Engineer: The target is the integration host factor-like helix-two turn-helix domain-containing protein from Actinomycetes.

Target sequence: MALPKLTPEQRQAALAKAAETRTARAKLLAEVKAGSVSLEQLLGRDDEIAKRIKVSQALRALPGIGNVKAAQLMAEADVDEARRLGGLGVQQRRKLIEAVAG

Starting minibinder: SIRKEILELVIQAIWLFNQFRDLAKKLGDIESANKIEKLLKVLEDLEQYLVNSWEPKGAKKVLKIANKTIEEGFKVKEEVIEKALQ

Analyst: All structures and effects discussed here are model predictions, untested by experiment.

Engineer: What does W15Y do in the binder's first helix?

Analyst: It is predicted to diminish binding. Tryptophan lies across target L6, Q10 and A14, whereas tyrosine meets target A13 and A14. The smaller ring probably covers this patch less well. The starting design remains the running best.

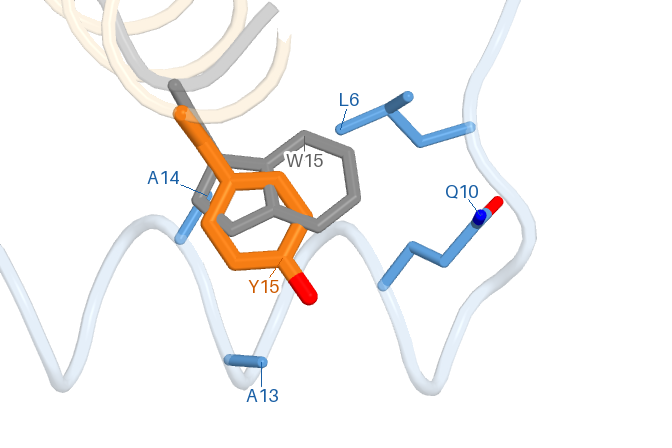
W15Y near target L6, Q10, A13 and A14, with the old side chain gray, the new one orange and target residues blue. Only one of the repeated predictions is pictured each time, with dashes for its possible hydrogen bonds; the text follows the consensus of the predictions, so the two can differ.

Engineer: And L16Y, next door?

Analyst: Predicted affinity is lower, so leucine stays. It nestles against target L3 and L6, while tyrosine rests on target P4. Binder A13 and E71 pick up target L3 and M1, respectively, but apparently cannot make up for the lost fit among leucines.

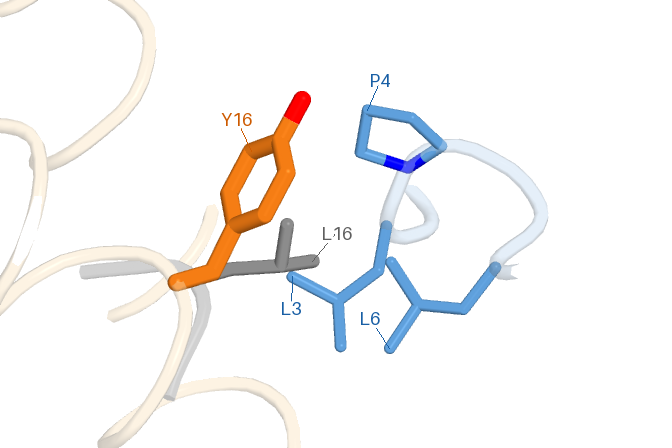
L16Y with target L3, P4 and L6.

Engineer: How does V51L fare in the second helix?

Analyst: Predicted binding is about the same, and the mutation is not kept. Valine sits against target R22, which the longer leucine only grazes. This particular contact may contribute little.

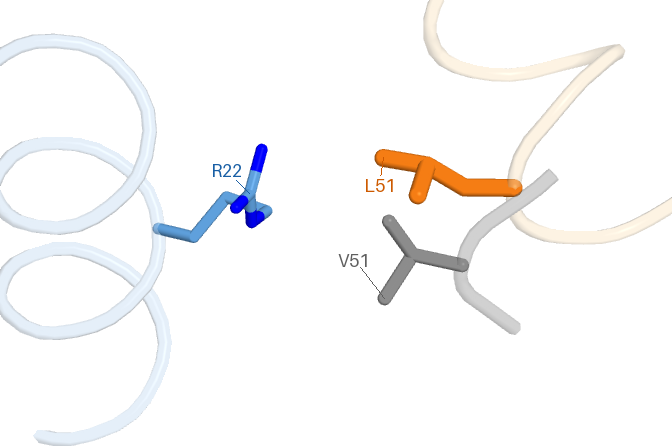
V51L beside target R22.

Engineer: What about E47N, in the same helix?

Analyst: It is predicted to destabilize the complex severely, so E47 stays. Glutamate forms a salt bridge with target R22, which the shorter, neutral asparagine cannot supply. That loss is a plausible cause, but the variant cannot be placed reliably on the target, leaving its contacts unknown.

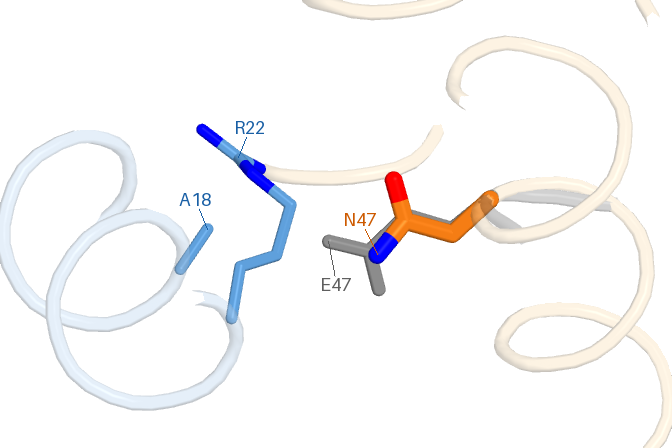
E47N laid onto the earlier design's pose, with target A18 and R22.

Engineer: What happens with I70M in the third helix?

Analyst: Predicted affinity hardly moves. Isoleucine brushes target M1 and L3, and the flexible methionine settles more fully against L3, with no evident benefit. The starting design is still the running best.

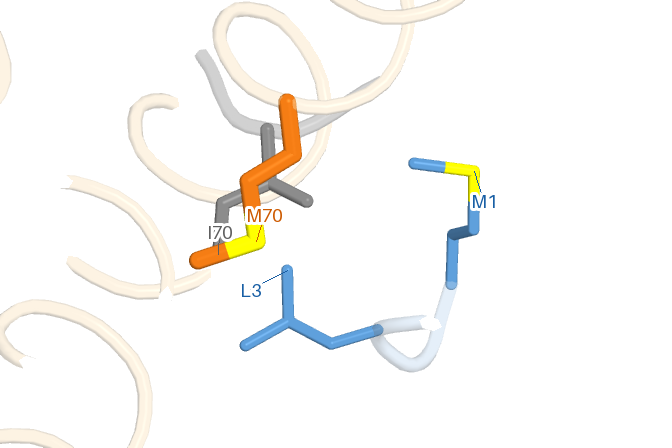
I70M with target M1 and L3.

Engineer: Suppose we combine W15Y+W54Y+F74M.

Analyst: That design is predicted to bind better and becomes the running best. Y15 again trades target L6 and Q10 for target A13, keeping A14. Binder position 54, in a loop, has no lasting target contact with either ring. In the third helix, F74 touches target L3 and P4, while M74 retains P4, and binder A13 now meets target L3.

Since W15Y alone is unfavorable, the gain presumably involves one or both of the other mutations. The contacts do not reveal how.

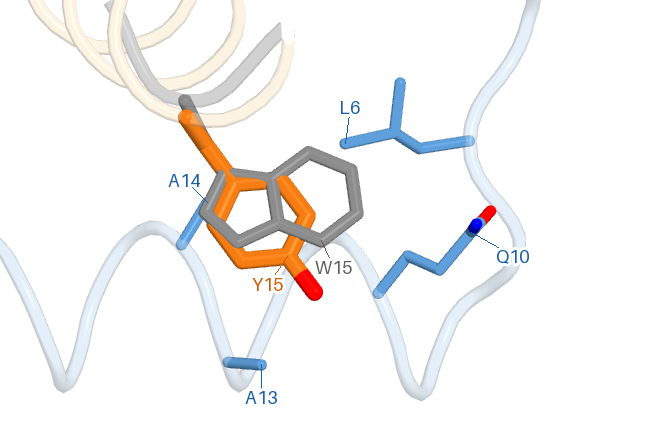
W15Y from the combined trial, with target L6, Q10, A13 and A14.

Engineer: Building on that, what does K41F do in the second helix?

Analyst: It is predicted to boost binding and is carried forward. Lysine lies against target R84. Phenylalanine reaches both target R52 and R84, with a backbone hydrogen bond to R84 that the starting design also shows. Binder E47 additionally tucks against target R22. An aromatic ring can lie along arginine side chains, and removing a positive charge among them probably helps too.

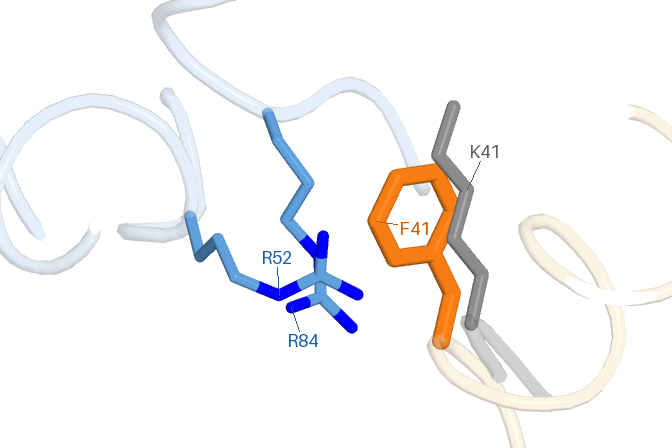
K41F with target R52 and R84.

Engineer: How does E8Q+F41H+I70L compare?

Analyst: Predicted affinity is far lower, and none is kept. In the first helix, E8 gives up its salt bridge with target R11, leaving glutamine skimming target L15. H41 preserves the contacts with target R84 but loses R52, while L70 meets target L3 much as isoleucine does.

Binder L9 gains target L3, but E47 fits less closely against target R22, and Y15 loses target L6, which it reaches in the running best. The changes at 8 and 41 look the likeliest causes, though neither is isolated.

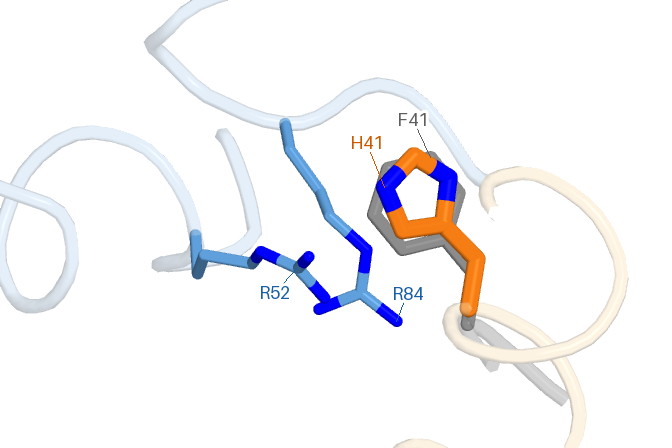
F41H with target R52 and R84.

Engineer: What is the outcome of Q12M+E44Q+M74F?

Analyst: It is predicted to bind far worse, so the running best stands. In the first helix, Q12 touches target L6, and methionine adds target L3 and R11. F74 exchanges target M1 for L3, keeping P4. In the second helix, E44 loses its salt bridges with target R52 and R84, and glutamine merely leans on R52.

Around them, binder L9 gains target L3, binder N18 hydrogen-bonds to target R52, and R21 pairs with E48 within the binder. Binder Y15 and L16 lose target L6 and L3, respectively. The lost charge is a suspect, but this trial cannot separate the mutations.

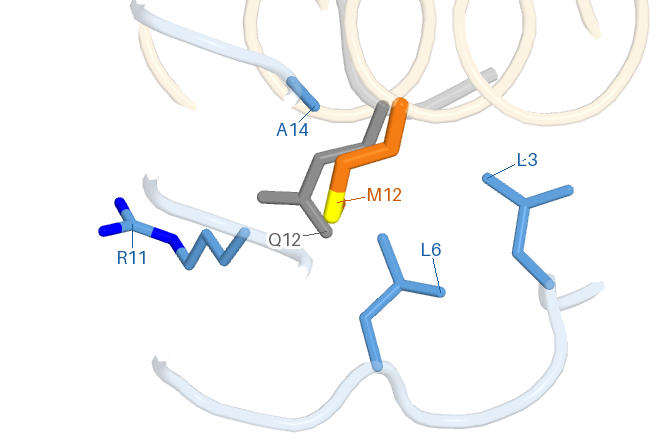
Q12M with target L3, L6, R11 and A14.

Engineer: And E44Q by itself?

Analyst: It is predicted to diminish binding and is dropped. The salt bridges to target R52 and R84 again give way to simple contact with R52, and binder N18's new hydrogen bond to that arginine seems insufficient compensation. This supports a need for negative charge here. The triple mutation's penalty is larger, suggesting that its other changes also cost something in that combination.

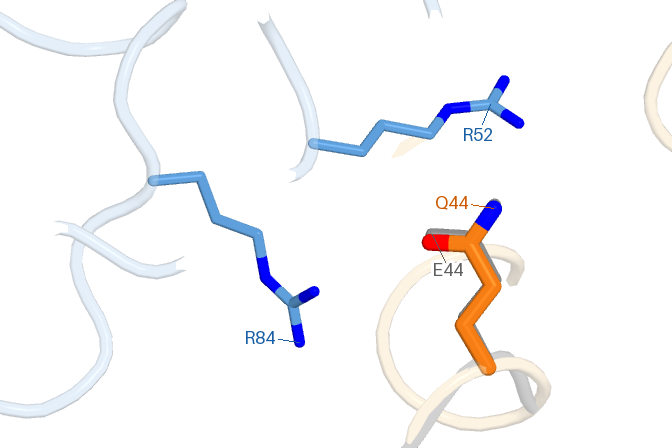
E44Q with target R52 and R84.

Engineer: Back in the first helix, what about I11W?

Analyst: The mutation is predicted to destabilize the complex, so isoleucine stays. I11 fits against A14, L15 and A18 on a target helix, and tryptophan loses A14. Binder Y15 also loses target L6, and binder E37 its salt bridge with target R52. The bulky ring may disturb how the surfaces sit together.

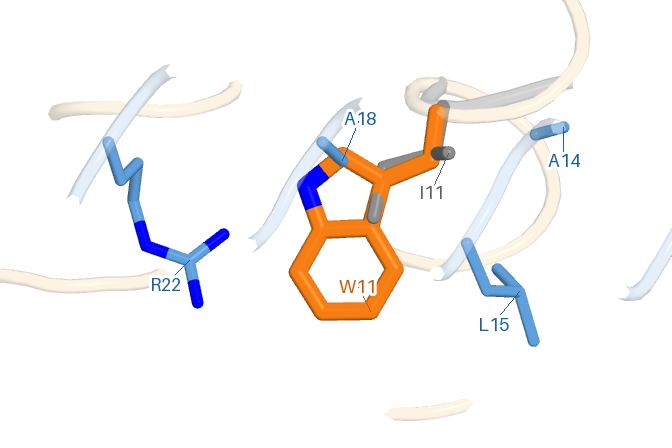
I11W with target A14, L15, A18 and R22.

Engineer: What does L16H do?

Analyst: It leaves predicted binding essentially unchanged and is not adopted. In the running best, leucine touches target L3, P4 and L6. Histidine keeps these and hydrogen-bonds to the backbone of P4. However, binder A13 loses target L3 and binder Y15 loses target A13, so gains and losses may cancel.

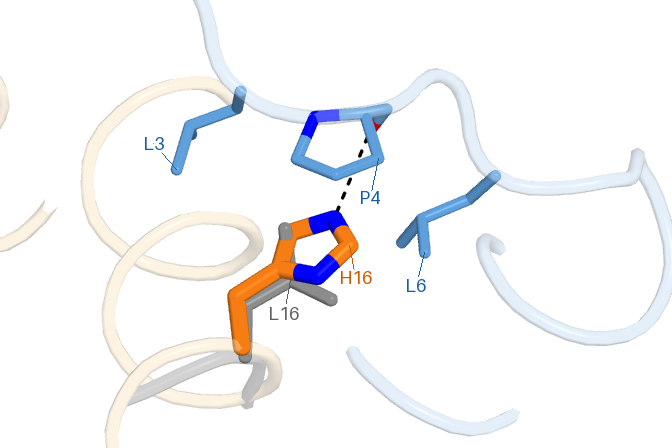
L16H with target L3, P4 and L6.

Engineer: And L16V?

Analyst: This variant is predicted to bind about equally well, and leucine again stays. The smaller valine keeps target L3 but no longer reaches P4 or L6. Those contacts seem dispensable here, so tyrosine's earlier penalty may owe more to its bulk, or to being introduced into the starting design.

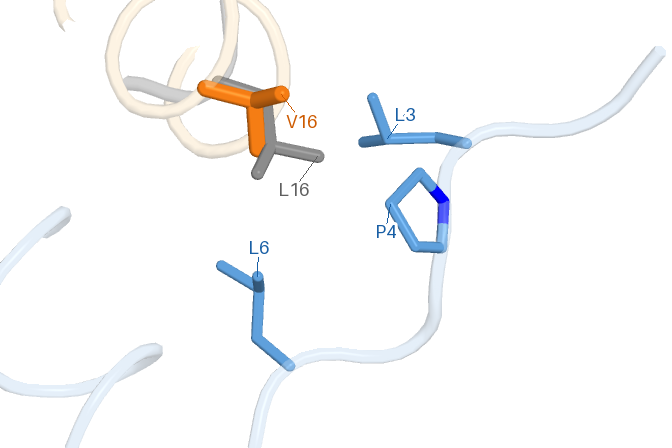
L16V with target L3, P4 and L6.

Engineer: R21K+E44D+D45E preserves every charge. How does it fare?

Analyst: Predicted affinity is lower, and the set is discarded. Binder position 21, in the first helix, still places a positive charge near target R52. Position 45, in the second, keeps its salt bridges to target K54 and R84. The shorter D44 pairs with target R84 but loses R52.

Binder Y15, F41 and E47 also lose their close fit with target L6, R52 and R22, respectively. Reach may therefore matter at 44, although the other mutations could contribute.

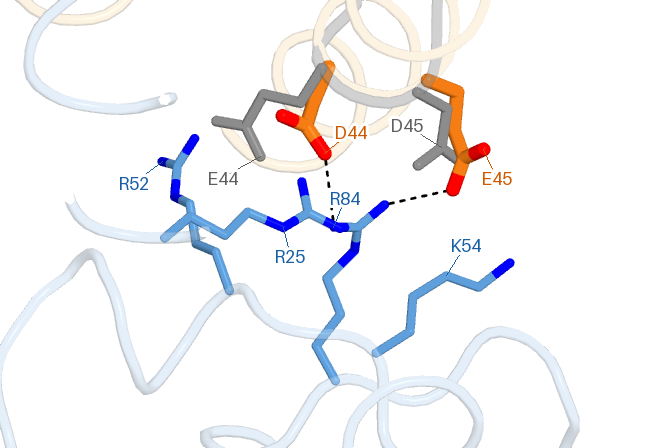
E44D+D45E with target R25, R52, K54 and R84.

Engineer: What happens with E47W+M74W+E78V?

Analyst: Together they are predicted to diminish binding sharply, so none is retained. W47 spreads over target L15, A18 and R22 but forfeits the salt bridge to R22. In the third helix, W74 keeps target M1 and loses P4, while V78 lacks glutamate's steady contact with M1.

The binder also shifts. Its L9 and Q12 gain target L3, its I11 trades target A14 and A18 for R11, and its Y15 leaves target A13. The result is consistent with E47N, but the blame cannot rest on position 47 alone.

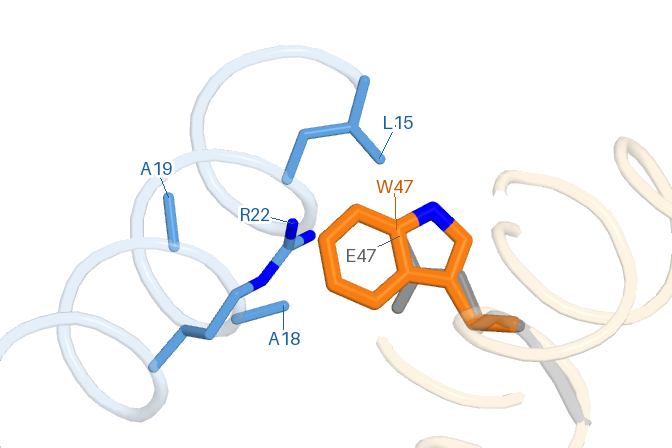
E47W with target L15, A18, A19 and R22, the old binder laid onto the new pose.

Engineer: What about E37D in the second helix?

Analyst: It is predicted to stabilize the complex and joins the running best. Both glutamate and aspartate form a salt bridge with target R52, so the contacts do not explain the gain. Possibly the shorter side chain gives up less freedom on pairing.

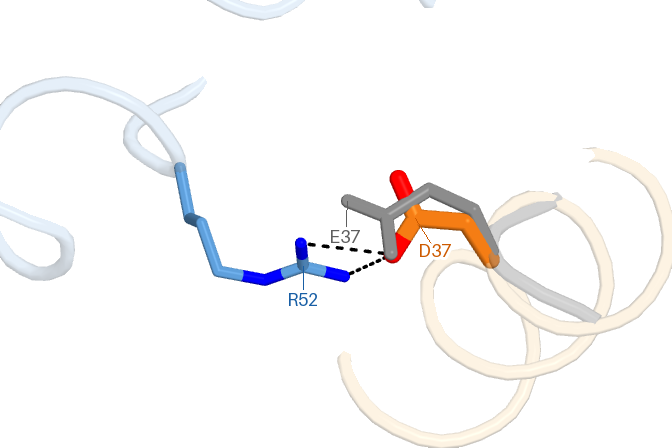
E37D beside target R52.

Engineer: Which design is best overall?

Analyst: The one carrying W15Y+E37D+K41F+W54Y+F74M. It is predicted to bind far better than the start, with a confidently modelled interface.

Final sequence: SIRKEILELVIQAIYLFNQFRDLAKKLGDIESANKIDKLLFVLEDLEQYLVNSYEPKGAKKVLKIANKTIEEGMKVKEEVIEKALQ

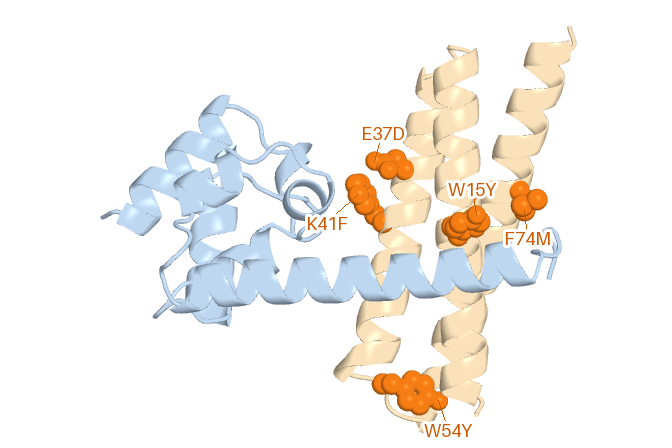
The final complex, with the target pale blue, the binder pale orange and side chains that differ from the start as orange spheres.

Engineer: What does this target want from a binder?

Analyst: The predictions favor an acidic second helix facing the target's basic residues: binder E47 at target R22, E44 at R52 and R84, D45 at R84, and D37 at R52. Among these acids, they prefer phenylalanine to lysine at 41.

The binder's first helix supplies a largely nonpolar fit, with a compact I11 against target A14, L15 and A18, an aromatic ring at 15, and a modestly sized residue at 16 near target L3. Binder E8 pairs with target R11, though its contribution is not isolated. Binder positions 51 and 70 tolerate leucine and methionine, respectively, while Y15, Y54 and M74 are supported only as a set.

The predictions argue against neutralizing binder E44 or E47, against tryptophan at 11 or tyrosine at 16, and, less certainly, against shortening E44.